Interviewer: The starting design is a nanobody against an AbiEii/AbiGii toxin family nucleotidyl transferase from Schleiferilactobacillus harbinensis.

Target: MQFRTFPQEQIIADKAVTLLQREEANTRAKDSYDLYALTTMEQKDWDWPSLRTAFAKTARKKGLPLPTLTELSDVLVRLKNSNALQSNWVRYQKEHEFARGIDYETVMGTIGDLLQRLINIGN

Nanobody: QVQLVESGGGSVQAGGSLRLSCAASGNILRLKAVGWFRQGPGKEREGVASIRAIVGSTYYTDSVKGRFTISQDNAKNTIYLQMNSLKPEDTAMYFCAGLSIYGTDIHSVESYEYWGRGTQVTVSS

Computed backbone of the complex, before any changes:
């Protein structure tokens, strides 16, 4: 995946906020793949303060209160265990060869690592 | 800073079961993962099972799949390892370990920053 015209930190922030807002209701497999791919396949040394700032500003703009670690865990466990989202992912893999070989558990693990780091202030 | 304390080790005959507990002093949700590692006689320390604290995803080494179950109780701030169908080759010192959110490899012993002192499991034939 190649991004030439958009700040990648803001793209990650946008998709992370969207995933948290939608939760189980309408989380699209493409958004999950994009978060996975941006954080994994690019192998960038992200400017984490800038990414956290973009995430917080985006959440505020969209009216999403920043979750506590407990709230984040509750959401992500529900998403990981959602039969509907697992089925959406399997359909996405059938439709898109580049997603084959990346199981849902791996995608959710990577997204969890990203969001945990965005929420966990680390000091 | 997280302190980890293992319990539940002991001696059991082959085919038996044991449940190990890992009590954490700090919030386990501030960790990327908690893992169980073991070191048998004359062997290097190896991963047994791990769990990603936030998302709840679990991972097992092949030799324990279907026999061992790792689980997490956030209210008790405790990680468990249920060990069923135990074999003599499961005999080892078992360690609970924590991976910080800055850790890169959930499967690598070297990535884990916080360690308990271990609890001995002995399986006799």
């Amino acid at each position: 995946m190649q991004f030439r015209t958009f700040p990648q930190e803001q793209i990650i922030a946008d998709k992370a906020v969207t995933l948290l807002q939608r939760e189980e209701a309408n989380t699209r497999a493409k958004d999950s793949y994009d978060l996975y791919a941006l954080t994994t396949m690019e192998q960038k040394d992200w400017d984490w303060p800038s990414l956290r700032t973009a995430f917080a500003k985006t959440a505020r703009k969209k009216g999403l209160p920043l979750p506590t670690l407990t709230e984040l865990s509750d959401v992500l466990v529900r998403l990981k265990n959602s039969n509907a989202l697992q089925s959406n992912w399997v359909r996405y893999q059938k439709e898109h060869e580049f997603a084959r070989g990346i199981d849902y558990e791996t995608v959710m693990g990577t997204i969890g690592d990203l969001l945990q780091r965005l929420i966990n202030i680390g000091n | 800073q997280v302190q980890l304390v293992e319990s539940g080790g002991g001696s059991v005959q082959a085919g038996g079961s044991l449940r190990l507990s890992c009590a954490a002093s700090g919030n386990i949700l501030r960790l990327k993962a908690v893992g169980w590692f073991r070191q048998g006689p004359g062997k290097e320390r190896e991963g047994v099972a791990s769990i990603r604290a936030i998302v709840g995803s679990t991972y097992y080494t092949d030799s324990v799949k279907g026999r061992f179950t790792i689980s997490q109780d956030n209210a008790k701030n405790t990680i468990y390892l249920q060990m069923n169908s135990l074999k003599p080759e499961d005999t080892a010192m078992y360690f609970c370990a924590g991976l910080s959110i800055y850790g890169t490899d959930i499967h690598s012993v070297e990535s884990y920053e916080y360690w308990g002192r271990g609890t001995q499991v002995t399986v006799s034939s």

How does it sit?

Designer: Against a helical surface. With each chain numbered sequentially, CDR1 (binder Leu29 to Lys32) reaches target Leu69, Gln116 and Asn120. CDR2 (binder Arg52 to Ser57) covers target Leu76, Met108 and Asp113, while CDR3 (binder Ile101 and Tyr102) rests on target Arg117. Every structure and outcome here is computed, not measured.

Interviewer: Is R30S+V55D likely to gain or lose affinity?

Designer: Likely to lose it, and no reliable pose emerges. Arg30 hydrogen-bonds to target Asn120, and Val55 lies against target Leu76, Lys80 and Met108. Aspartate probably pays a price for burying its charge there.

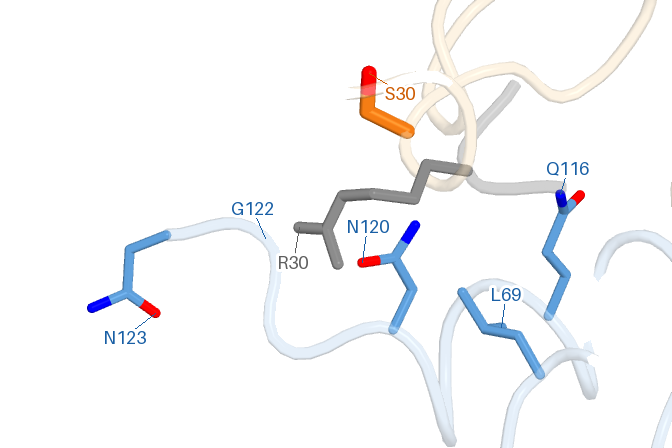
R30S overlaid on the earlier pose near target Gln116 and Asn120, with the old side chain gray, the new one orange and target residues blue. Each close-up shows one of several predicted models, with close polar atoms joined by dashes; the text goes by what most predictions agree on, which may be fewer bonds.

Interviewer: Does I54W+S57E lose affinity?

Designer: Yes, it is predicted to, and its placement is uncertain. Ile54 nestles among target Leu72, Ser73, Leu76 and Gln116, where tryptophan may be too bulky. Ser57 hydrogen-bonds to target Glu105, which could repel a glutamate.

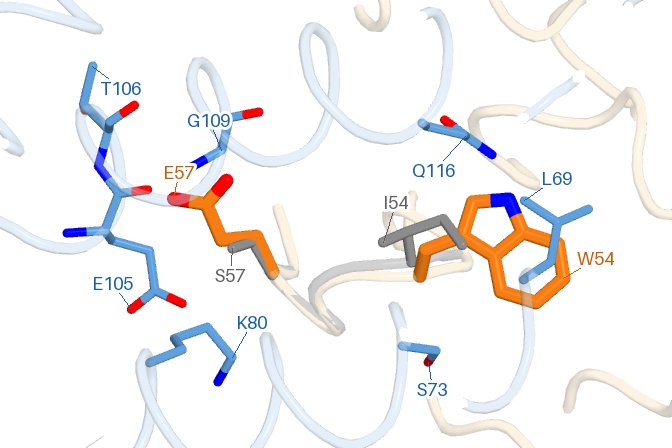
I54W+S57E overlaid near target Ser73, Glu105 and Gln116.

Interviewer: Up, down or flat for L29S+R30S?

Designer: Predicted binding is down, with no dependable pose. Leu29 covers target Leu69, Thr70 and Ser73, and serine likely leaves much of that surface bare. Arg30's side-chain bond to target Asn120 is also at stake.

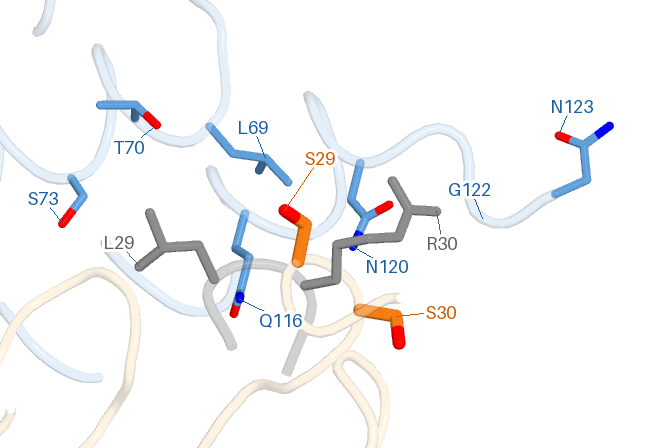
L29S+R30S overlaid near target Leu69, Thr70 and Asn120.

Interviewer: Would you keep R52S+G56E or drop it?

Designer: Drop it; modelled binding suffers badly and the pose is unresolved. Serine cannot replace Arg52's salt bridge to target Asp113. Glutamate also adds a charge where Gly56 only grazes target Val77 and Lys80.

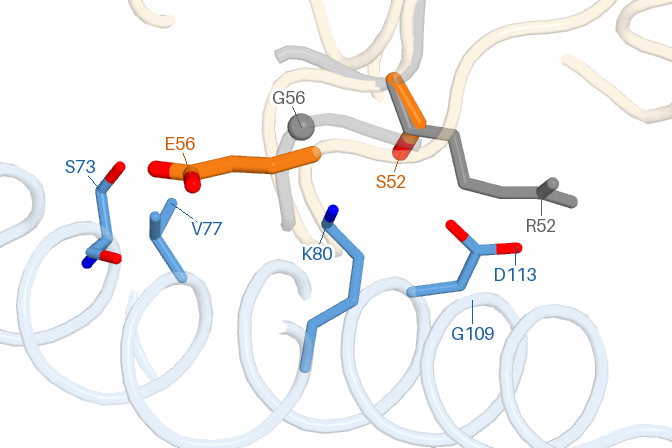
R52S+G56E overlaid near target Val77, Lys80 and Asp113.

Interviewer: Is I54Y+Y102T more likely to gain or lose?

Designer: Likely to lose a great deal of affinity, with no trustworthy pose. Tyrosine may crowd Ile54's site beside target Leu76, while threonine lacks the ring that Tyr102 lays against target Arg117.

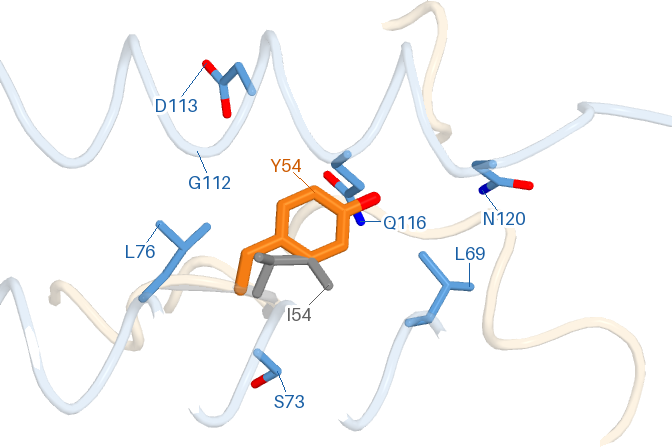
I54Y overlaid near target Ser73, Leu76 and Gln116.

Interviewer: Does R30P+I54L cost affinity?

Designer: Yes, heavily in the prediction, and it finds no clear placement. Proline constrains the backbone where Arg30 bonds to target Asn120. Leucine matches isoleucine's size but branches differently, so it may fit poorly against target Leu72 and Leu76.

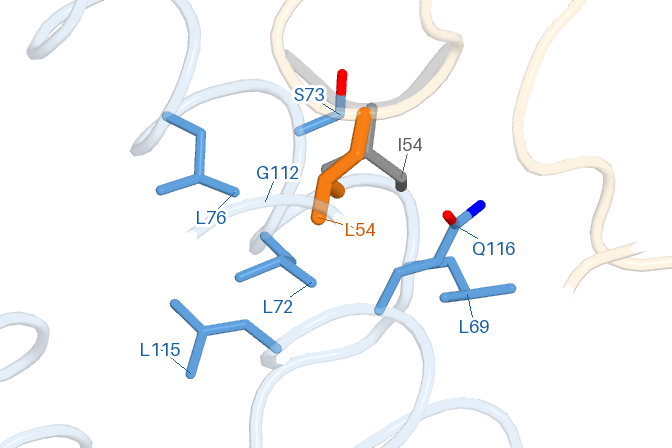
I54L overlaid near target Leu72, Leu76 and Gln116.

Interviewer: L29F+S57I: up, down or flat?

Designer: Down, as computed, with an uncertain pose. Phenylalanine may overfill Leu29's place by target Leu69, and isoleucine has no hydroxyl to reproduce Ser57's bond to target Glu105.

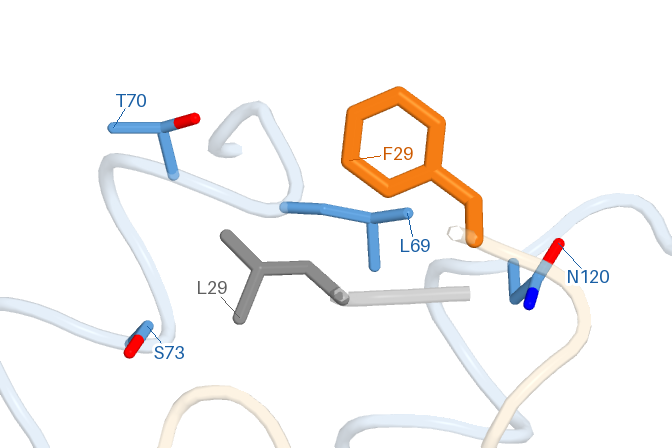
L29F overlaid near target Leu69, Thr70 and Ser73.

Interviewer: Keep or drop R30Y+S57P?

Designer: Drop it; expected binding falls, and no convincing pose appears. Tyrosine replaces the arginine bonded to target Asn120. Proline removes the hydroxyl facing target Glu105 and may distort CDR2.

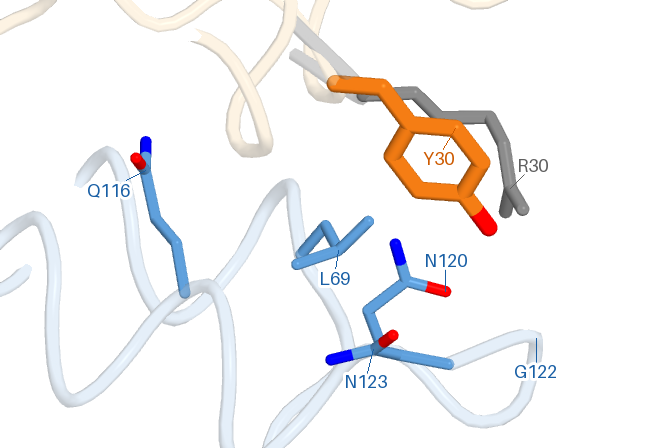
R30Y near target Gln116 and Asn120.

Interviewer: How would you assess affinity for R52K+G56N?

Designer: It is likely to fall, and the placement is unreliable. Lysine keeps the charge but may not match arginine's two-pronged geometry for pairing with target Asp113. Asparagine's effect near target Val77 cannot be separated from that.

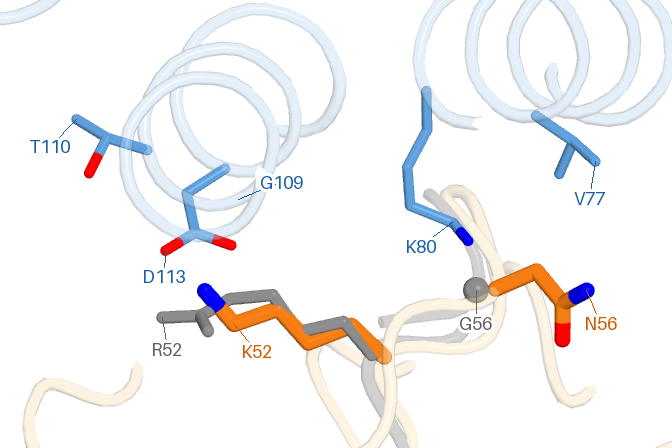
R52K+G56N overlaid near target Val77, Lys80 and Asp113.

Interviewer: Does V55N+S57D lose affinity?

Designer: Yes, by prediction, and without a settled pose. Polar asparagine probably suits target Leu76 and Met108 less than valine does, while aspartate would put like charges together at target Glu105.

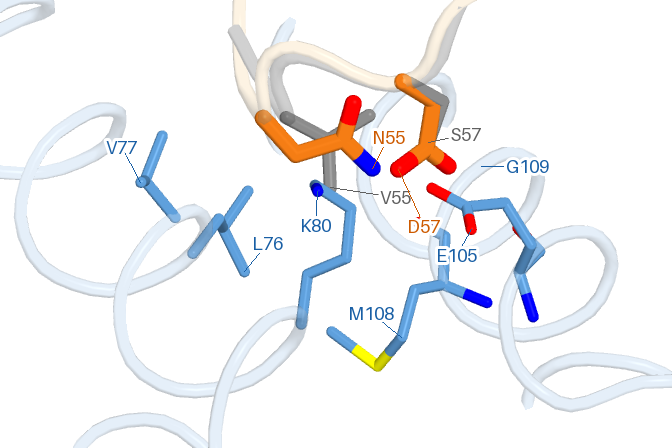
V55N+S57D overlaid near target Leu76, Glu105 and Met108.

Interviewer: Up, down or flat with R30T+V55Q?

Designer: Modelled binding goes down, with no firm pose, so the starting design remains the current lead. Threonine shortens the side chain facing target Asn120. Glutamine is another polar residue on Val55's greasy patch, a plausible common thread.

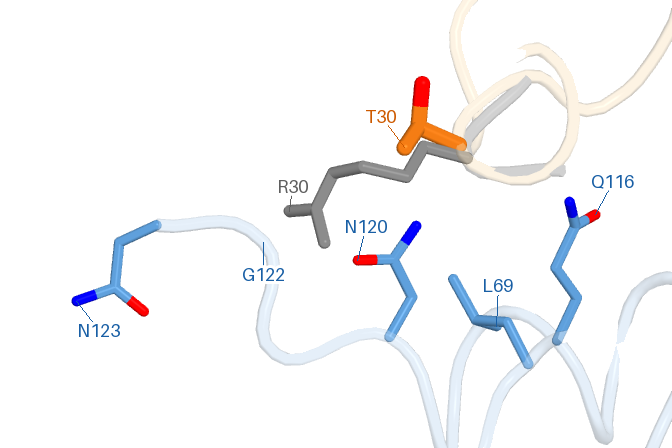
R30T overlaid near target Gln116 and Asn120.

Interviewer: Would you keep V55I+Y102F?

Designer: Keep it; predicted binding improves greatly, making it the current lead. Ile55 touches the same target residues as valine, Leu76, Lys80 and Met108, and Phe102 still rests on target Arg117. Those unchanged partners don't explain the gain. An extra carbon may fill the patch better, or shedding the hydroxyl may help.

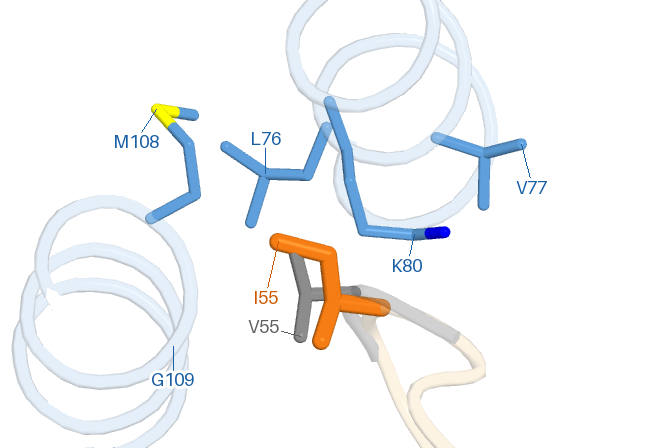
V55I near target Leu76, Lys80 and Met108.

Interviewer: Is L29V+I101H likely to gain or lose against that lead?

Designer: Likely to lose a lot of affinity, and the pose becomes doubtful. Valine may be too short to cover target Leu69 and Thr70 as Leu29 does. Histidine also changes the shape where Ile101 meets target Gln116 and Arg117.

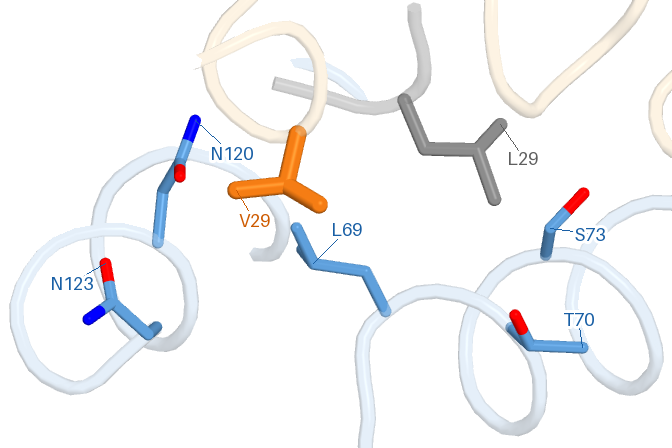
L29V overlaid near target Leu69, Thr70 and Ser73.

Interviewer: Does K32Y+I55M lose affinity?

Designer: Yes, computed affinity drops, so the current lead stands. Yet Tyr32 keeps lysine's contact with target Asp113 and adds a hydrogen bond, Met55 extends to target Gly112, and binder Ile101 gains a backbone bond to target Arg117. The contacts don't account for the loss. Methionine's flexibility, or removing a positive charge near that aspartate, might.

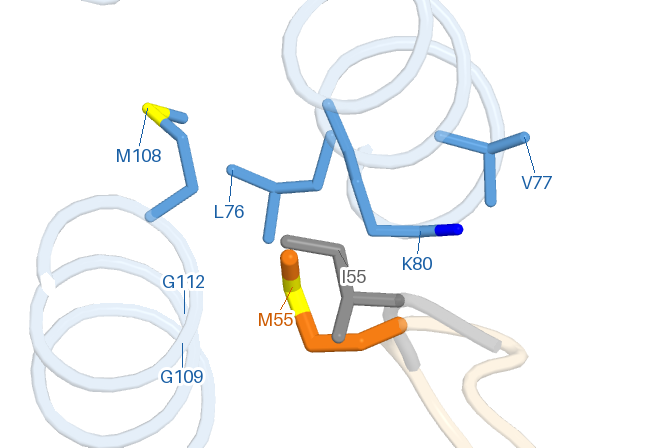
I55M near target Leu76, Met108 and Gly112.

Interviewer: R30S+G56Q: up, down or flat?

Designer: Up in the prediction, and it becomes the current lead. In the previous lead, Arg30 bonds to target Asn120 only through backbone, and serine preserves that. Gln56 reaches target Val77, where glycine has no steady contact, and binder Ile55 picks up target Gly109. Since R30S also appears in losing variants, their other substitutions look the likelier culprits.

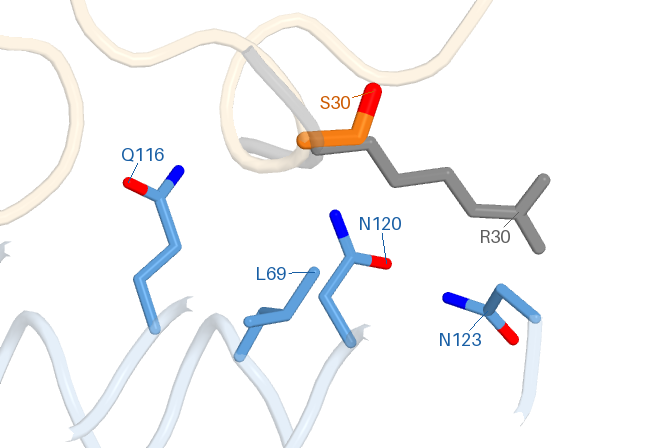
R30S near target Gln116 and Asn120.

Interviewer: Keep or drop S57N+I101N?

Designer: Keep it; modelled binding improves, and this is now the current lead. Asn57 stays against target Glu105, bonds to its backbone and adds a hydrogen bond to target Lys80. A neutral amide can both donate and accept, which may suit these oppositely charged neighbors. Binder Ile55 gains a backbone bond to target Lys80 but leaves target Gly109, while binder Ile54 reaches target Gly112. Asn101 gives up isoleucine's contacts with target Gln116 and Arg117, so those seem dispensable.

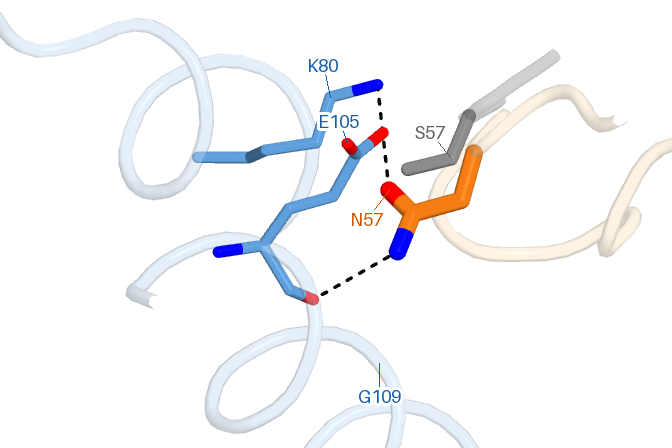
S57N near target Lys80 and Glu105.

Interviewer: Is L31I+I54P likely to gain or lose affinity?

Designer: Likely to lose it sharply, with no credible pose. Proline lacks a backbone NH, which could cost Ile54's bond to target Ser73, and it would probably cover less of target Leu69, Leu72 and Leu76. Isoleucine's branching might also disturb Leu31's backbone bond to target Gln116.

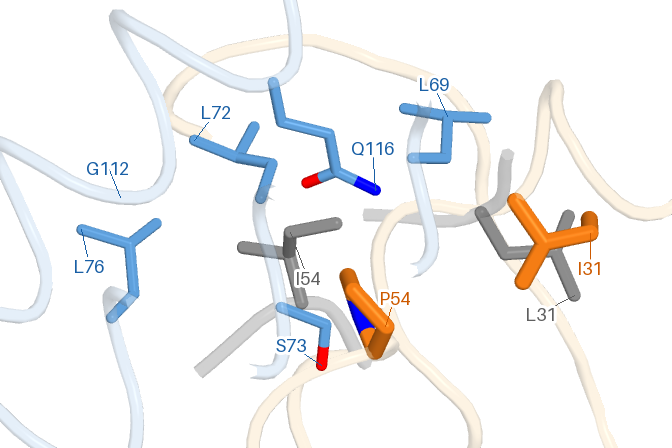
L31I+I54P overlaid near target Ser73, Leu76 and Gln116.

Interviewer: Which design comes out best overall?

Designer: The one carrying R30S+V55I+G56Q+S57N+I101N+Y102F. It is predicted to bind far better than the start, with a confidently modelled interface.

Its sequence: QVQLVESGGGSVQAGGSLRLSCAASGNILSLKAVGWFRQGPGKEREGVASIRAIIQNTYYTDSVKGRFTISQDNAKNTIYLQMNSLKPEDTAMYFCAGLSNFGTDIHSVESYEYWGRGTQVTVSS

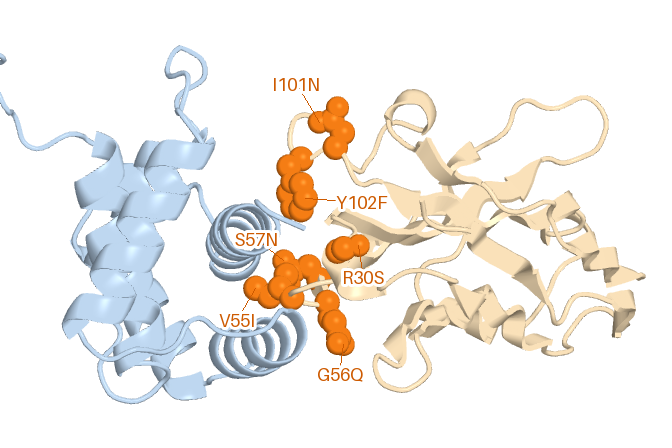
The final complex, target pale blue and binder pale orange, with side chains that differ from the start as orange spheres.

Interviewer: What does this target want from a binder?

Designer: Substitutions come in pairs, so each position's role is an inference. The predictions favor an aliphatic core: binder Leu29 against target Leu69 and Thr70, Ile54 against target Leu72 and Leu76, and Ile55 against target Leu76 and Met108. Around it they favor binder Arg52 paired with target Asp113, Phe102 against target Arg117, and the neutral amides Gln56 and Asn57 near target Val77, Lys80 and Glu105. CDR1 bonds to target Gln116 and Asn120 through its backbone, so serine suffices at binder position 30, and position 101 needs no steady contact.

On the binder, they argue against replacing Leu29, Arg52 or Ile54, even conservatively, and against polar side chains at 55, acids at 56 or 57, and proline in CDR1 or CDR2.